# Designing a nanobody against a phage-related integrase

The target is a phage-related integrase from Pseudomonadota, possibly a single domain of it.

Target sequence: MNPLLTAPTEFGALLQRFFAERLIQQQNVSPRTVAAYRDTFKLLLNYVGRATGKPPAMLALCDVDAALVLNFLTHLETERHNTIRTRNARLAAVRAFAHYVASQAPPALHLAQQILAIL

Starting nanobody, numbered sequentially along the chain: QVQLVESGGGLVQAGGSLRLSCAASRSSSYILSMGWYRQAPGKQRELVADILDNFLPYYADSVKGRFTIARDNAKNTAYLQMNSLKPEDTAVYYCNAYLWGNDDNQLWGQGTQVTVSS

The two are predicted to dock like this:
């Protein structure tokens, strides 16, 4: 297994760079969109913590795969009563991060592509 | 049960400073993020600033450069330093905490009035 995929600090590091570098500095995404994406990742990190027992500081890239993202989306609809529109907006945030991961962490390309295939 | 204790509000003249604090109870679970929303009369509650864990701050455009959020995870306490205050910053400020691993994962403080006179 490639160490980048299993390193316990890599998910948090890439997430921080995604917000600071990609969304804000490079794309100048609106403040409303940044806020919505931050809300999505708060929900995702909470869900991942329940599923894996790992807080954000201990997450590896491989801990958040397509199966977990699909289960997260189901959780949003069934337990948090998100509409399909809200669920799809949450998926858009996750897809944006997956694109960033693919561009910045080549060993994680396959992992990112599986997440990007979610509809 | 986690409870949020807010302090630090008050009345200040324009250009002044205030520091808000929000402490979560010692028996609390891991807190994923802490921050502040504000609500002025007749307006919707809006996010002012928050910090994810202790490394990813966010600020609304209206306060960026003037407000600074920080968090002391050992004390489960967040601080909002508010500089160069303007009358439009007048609002009730609500501490918000996002709990890790809990299905009911948001907590709200009771609110702290901040009033900025011209």
């Amino acid at each position: 297994m490639n160490p980048l995929l299993t390193a316990p600090t890599e998910f948090g590091a890439l997430l921080q760079r995604f917000f600071a570098e990609r969304l804000i500095q490079q794309q100048n995404v609106s403040p409303r969109t940044v806020a919505a994406y931050r809300d999505t990742f708060k929900l995702l990190l909470n869900y991942v913590g329940r599923a894996t027992g790992k807080p954000p500081a201990m997450l590896a890239l491989c801990d958040v795969d397509a199966a977990l993202v699909l289960n997260f989306l189901t959780h949003l609809e069934t337990e948090r009563h998100n509409t399909i529109r809200t669920r799809n907006a949450r998926l858009a945030a996750v897809r944006a991060f997956a694109h960033y991961v693919a561009s910045q962490a080549p060993p994680a390309l396959h992992l990112a592509q599986q997440i990007l295939a979610i509809l | 049960q986690v409870q949020l204790v807010e302090s630090g509000g008050g009345l200040v003249q324009a250009g002044g400073s205030l520091r808000l604090s929000c402490a979560a109870s010692r028996s609390s679970s891991y807190i994923l993020s802490m921050g502040w929303y504000r609500q002025a009369p007749g307006k919707q509650r809006e996010l002012v600033a928050d910090i994810l864990d202790n490394f990813l701050p966010y600020y609304a455009d209206s306060v960026k450069g003037r407000f600074t959020i920080a968090r002391d995870n050992a004390k489960n306490t967040a601080y909002l330093q508010m500089n160069s205050l303007k009358p439009e910053d007048t609002a009730v400020y609500y501490c918000n905490a996002y709990l890790w691993g809990n299905d009911d994962n948001q907590l709200w403080g009771q609110g702290t009035q901040v009033t900025v006179s011209s």

All structures and binding effects here are computed, not measured.

## Around the target's helices

What does S33E + F55Q do, when binder Ser33 only grazes target Lys42, and binder Phe55 grazes target Gly12 and Gln16?

Prediction: Affinity is lower, and the starting sequence remains the working design. The variant has no reliable pose, and the faint original contacts do not explain why.

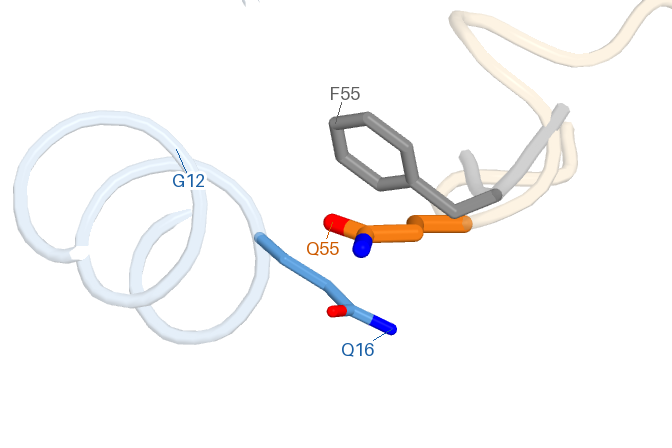
F55Q near target Gly12 and Gln16, with the old side chain gray, the new one orange and target residues blue. Dashes in these pictures mark polar contacts in a single prediction; a bond that most other predictions lack is treated as absent in the text.

What about Y58D, replacing a binder ring that rests on target Val34 and Arg38?

Prediction: Affinity is about the same, so the substitution is not kept. Asp58 touches only Arg38, and binder Leu32 loses target Lys42. A negative charge near arginine may offset the lost packing.

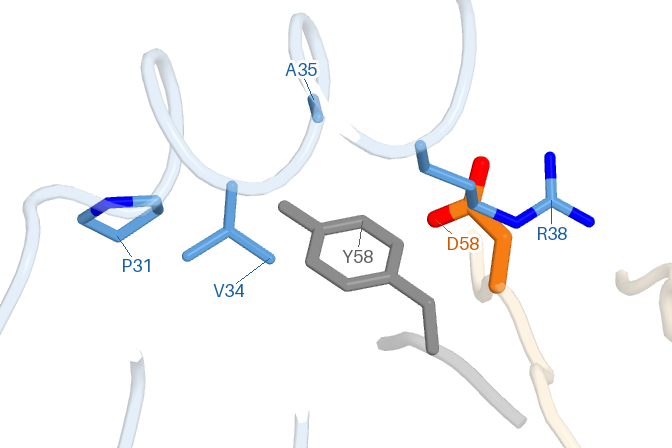
Y58D beside target Val34, Ala35 and Arg38.

## CDR3 and the other binding loops

How does L56H + W100Y fare? Binder Leu56 packs against target Gln16 and Phe19, with a backbone hydrogen bond to Arg38. Binder Trp100 lies on target Asn46, Gly49, Lys54 and Pro55.

Prediction: Affinity is much higher, and this becomes the working design. His56 merely brushes Gln16, but Tyr100 packs against target Leu45, Gly49, Lys54, Pro55 and Pro56 and hydrogen-bonds to the Lys54 backbone. A slimmer ring with a hydroxyl probably suits this site, though neither substitution is tested alone.

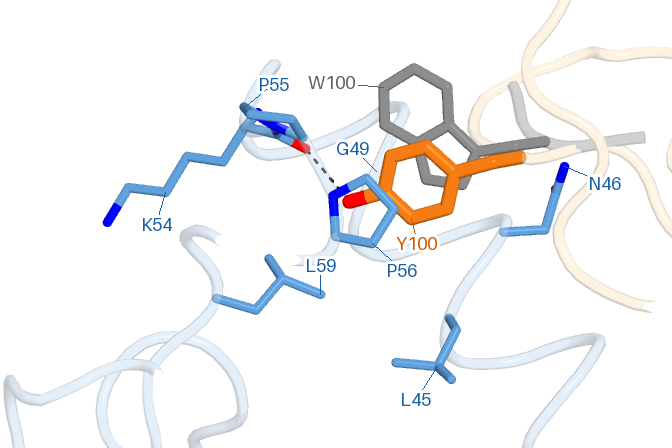
W100Y among target Leu45, Gly49, Lys54, Pro55 and Pro56.

What happens with Y30M + L32E + Y100L? Binder Tyr30 sits on target Pro56, binder Leu32 on target Lys42 and Leu45, and Tyr100 in the site just described.

Prediction: The variant strongly destabilizes the complex and is dropped. No dependable pose emerges. Leucine cannot make the hydroxyl's hydrogen bond, and a charge beside Leu45 may add to the cost.

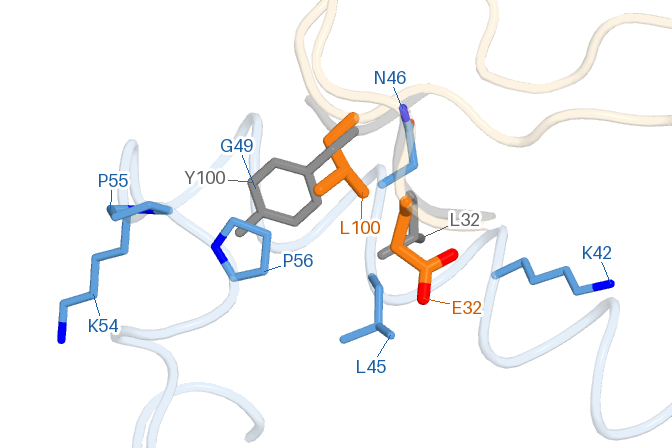
Y100L and L32E, overlaid on the earlier pose near target Lys42, Leu45 and Lys54.

And L99I + Y100W, where binder Leu99 skims target Asn46 and Tyr100 bonds to the target's Lys54 backbone?

Prediction: Affinity is far lower, with no trustworthy pose, so Tyr100 stays. Tryptophan did dock in the starting design, so it may fit only in some sequence contexts. Branching at Ile99 could also disturb the loop.

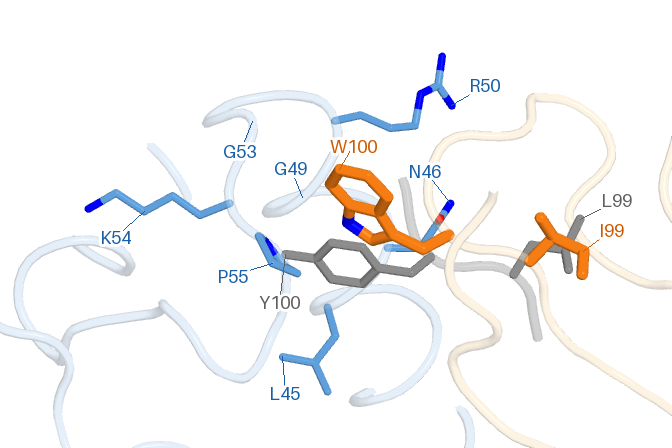
Y100W and L99I near target Asn46, Gly49 and Lys54.

Where does Y30I + Y58D + Y100L lead? These binder tyrosines touch, respectively, target Pro56; Ile24, Val34 and Arg38; and the patch around Pro55.

Prediction: The complex is greatly destabilized, its pose is uncertain, and the variant is discarded. Y58D alone was neutral earlier, which points toward the other lost rings.

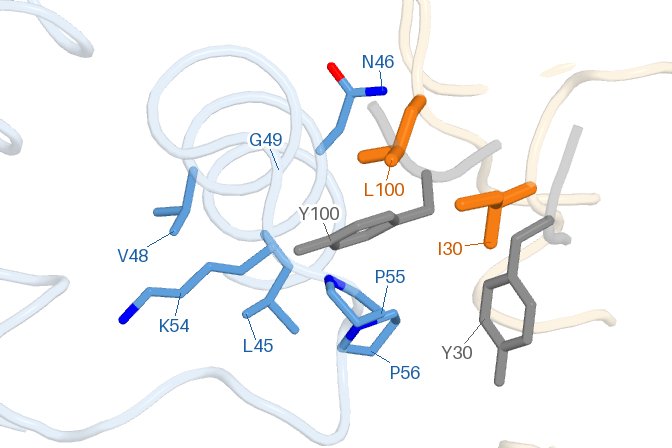
Y100L and Y30I, overlaid on the earlier pose near target Lys54, Pro55 and Pro56.

What comes of L32F + Y100G, with binder Leu32 against target Lys42 and Leu45, and Tyr100 against target Leu45 and the Lys54–Pro56 loop?

Prediction: Affinity is much lower, and the working design stands. The variant finds no convincing pose. Glycine probably leaves the tyrosine's site empty, while Phe32 may crowd the helix.

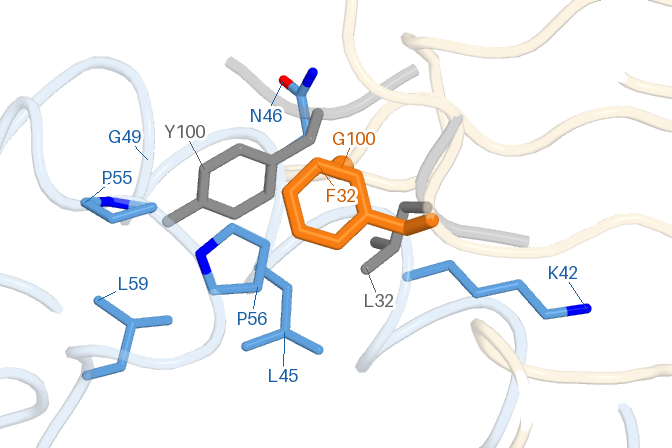
Y100G and L32F, overlaid on the earlier pose near target Lys42, Leu45 and Pro56.

## CDR2 and the target's hydrophobic surface

What does D53L do to the complex, given that binder Asp53 lies against target Pro56?

Prediction: It stabilizes the complex and is carried forward. Leu53 only grazes target Leu45, but the pose shifts. Binder Leu52 gains target Arg38 and Lys42, and binder Phe55 gains target Phe19, while a few other contacts fade. Removing a charge from nonpolar surroundings probably lets CDR2 settle.

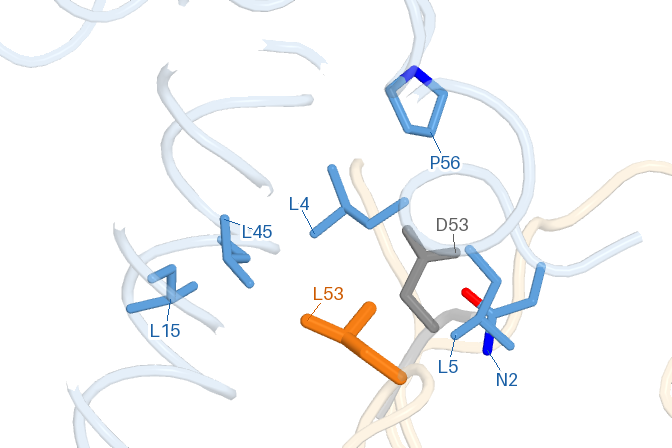
D53L amid target Leu5, Leu15, Leu45 and Pro56.

How about H56W + Y100W? Binder His56 brushes target Arg38, and Tyr100 now also reaches target Leu59.

Prediction: Affinity is far lower, and neither substitution is kept. The pose is again unreliable. The return to Trp100 is a plausible cause, although bulk at binder position 56 could contribute.

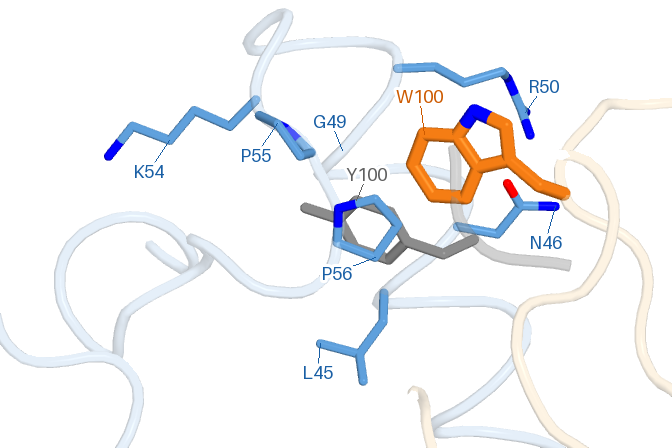
Y100W beside target Leu45, Gly49, Lys54 and Pro55.

What follows from Y30F, which removes the hydroxyl from the binder ring on target Pro56?

Prediction: Affinity is essentially unchanged, and Tyr30 stays. Phe30 keeps Pro56 and adds target Pro3, suggesting that the hydroxyl contributes little.

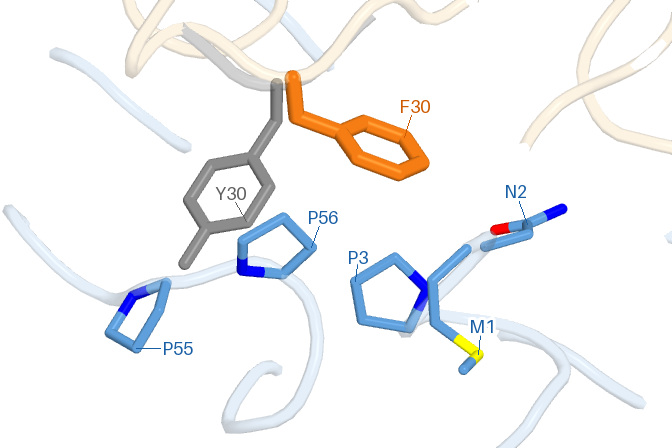
Y30F near target Pro3, Pro55 and Pro56.

## The face around target Arg38, Lys42 and Asn46

What is the effect of D50E + L53E + D103I? Binder Asp50 forms salt bridges with target Arg38 and Lys42, while binder Leu53 and Asp103 graze target Leu45 and Arg50, respectively.

Prediction: The complex is strongly destabilized, so the variant is set aside. Glu50 pairs only with Lys42, Glu53 has no stable contact, and Ile103 still just brushes Arg50. Restoring a charge at position 53 probably hurts, and the longer Glu50 may fit less well.

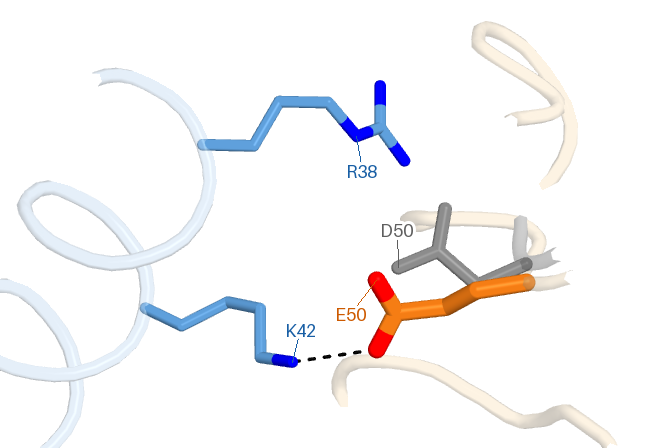
D50E facing target Arg38 and Lys42.

How does I31P + L52F + N102Q compare? Binder Ile31 has no lasting contact, Leu52 packs against target Arg38 and Lys42, and binder Asn102 makes a backbone hydrogen bond to target Asn46.

Prediction: Affinity holds about level, and nothing is adopted. Pro31 gains a backbone hydrogen bond to target Asn2, Phe52 adds target Phe41 and Leu45, and Gln102 keeps the Asn46 bond. Losses, including binder Asp50's bridge to Arg38, may cancel these gains.

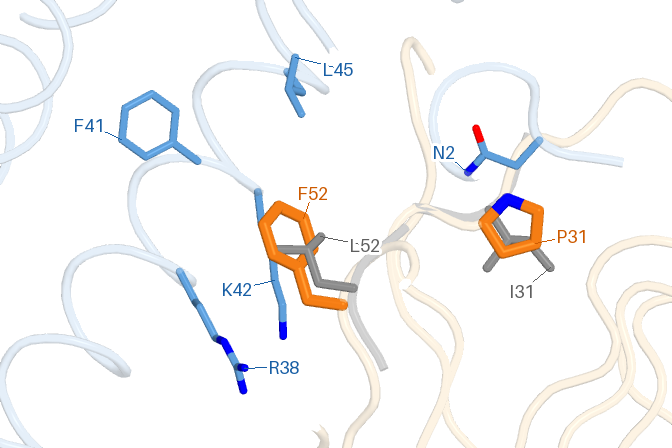
L52F and I31P with target Asn2, Arg38, Phe41 and Leu45.

What about L32Y + Y58D + G101E? Binder Leu32 touches target Lys42 and Leu45, binder Tyr58 touches target Ala35 and Arg38, and binder Gly101 hydrogen-bonds to target Asn46, backbone to backbone.

Prediction: Affinity is much lower, and the variant is not retained. Without a credible pose the cause is unclear, but Tyr32 may be too large, or Glu101 may disrupt a close backbone approach.

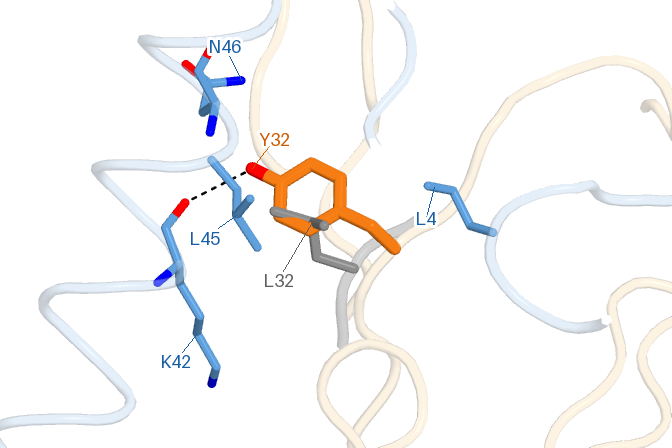
L32Y near target Leu4, Lys42 and Leu45.

What does L52W bring, in place of the binder leucine on target Arg38 and Lys42?

Prediction: Affinity is lower, so Leu52 stays. Trp52 also reaches target Leu15, Phe41 and Leu45, but binder Phe55 loses target Leu15 and Phe19. The large ring seems to gain contacts at its neighbour's expense.

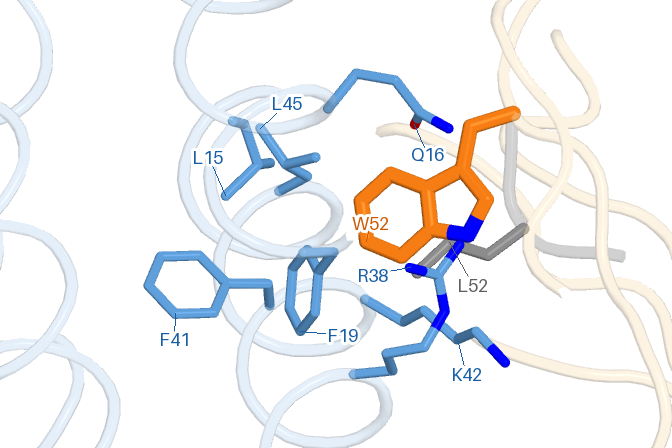
L52W among target Leu15, Phe19, Arg38 and Phe41.

How does N102S + D103P play out, where binder Asn102 bonds through backbone to target Asn46, and Asp103 skims target Arg50?

Prediction: The complex is about as stable as before, and the working design is unchanged. Both contacts persist, suggesting that these side chains matter little.

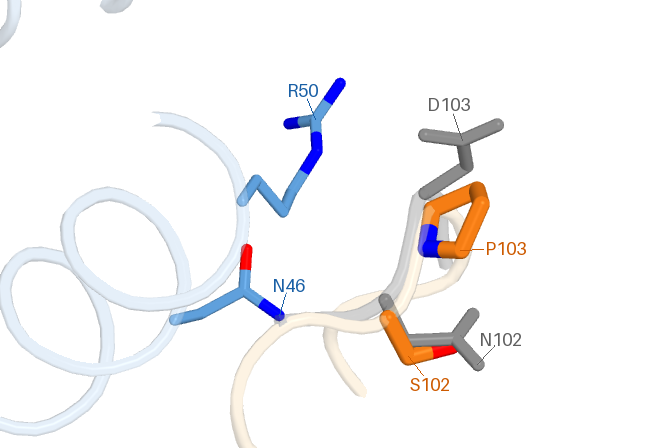
N102S and D103P beside target Asn46 and Arg50.

## CDR2 and the region near target Gln16 and Phe19

What results from I31S + N54L + Q106D? Binder Ile31 has no lasting contact, binder Asn54 hydrogen-bonds to target Gln16, and binder Gln106 grazes target Arg80.

Prediction: The variant destabilizes the complex and is left behind. Leu54 packs against target Leu4 and Leu15, with a backbone bond to Gln16, while Ser31 and Asp106 hold no contact. Binder Asp50 loses its bridge to target Lys42, and binder Phe55 leaves Gln16, which may outweigh the new packing.

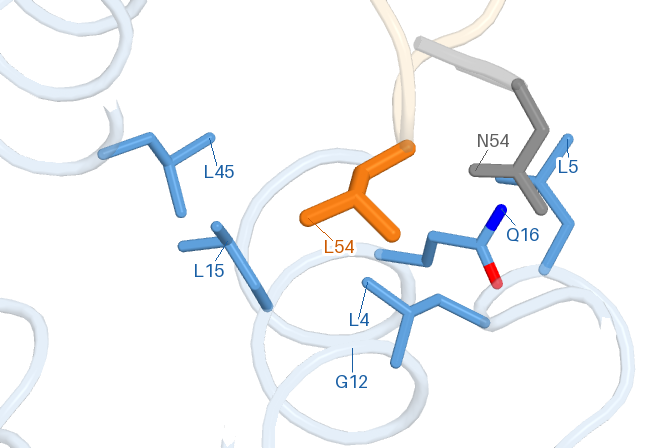
N54L near target Leu4, Leu15 and Gln16, with the old binder overlaid on the new pose.

How does L52F + H56L + Y98F fare? Binder Leu52 lies on target Arg38 and Lys42, His56 brushes Arg38, and binder Tyr98 rests on Lys42.

Prediction: Affinity is higher, making this the working design. Phe52 adds target Phe19 and Phe41, Leu56 packs against target Phe19, Val34 and Arg38, and Phe98 keeps Lys42. Binder Leu53 also gains target Leu5 and Leu15. A fuller hydrophobic cluster is the likely reason, though no single substitution can be credited.

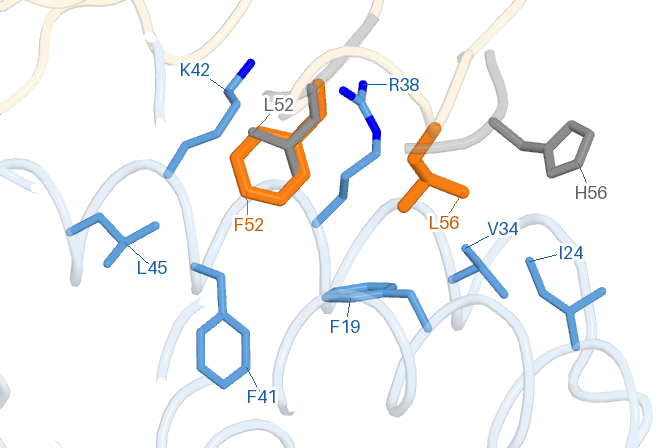
L52F and H56L against target Phe19, Val34, Arg38 and Phe41.

## The whole interface

That variant is the best overall, with a confidently modelled interface and much higher predicted affinity than the start. It carries L52F + D53L + Y98F + W100Y, with Leu56 restored.

Final nanobody: QVQLVESGGGLVQAGGSLRLSCAASRSSSYILSMGWYRQAPGKQRELVADIFLNFLPYYADSVKGRFTIARDNAKNTAYLQMNSLKPEDTAVYYCNAFLYGNDDNQLWGQGTQVTVSS

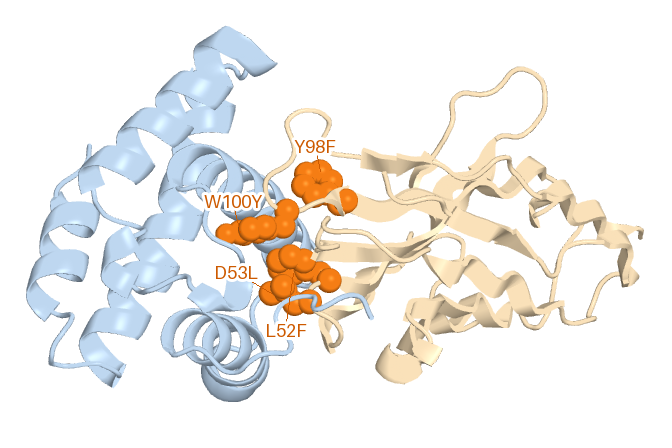
The final complex, with the target pale blue, the binder pale orange and side chains that differ from the start as orange spheres.

The predictions favor tyrosine at binder position 100, packed between target Leu45 and the Lys54–Pro56 loop and hydrogen-bonded to the Lys54 backbone. In CDR2, they favor nonpolar Phe52, Leu53, Phe55 and Leu56 over target Leu5, Leu15, Phe19, Val34 and Phe41, with Asp50 bridging target Arg38 and Lys42.

In support, the preferred binder keeps an aromatic ring at position 30 on target Pro56, Leu32 and Phe98 on target Lys42, and Gly101 close to the target's Asn46 backbone. Binder positions 58, 102 and 103 look more tolerant.

The predictions argue against tryptophan at binder position 52 and an acidic residue at 53. Replacing Tyr100 or Leu32 also looks risky, though those substitutions always came with others.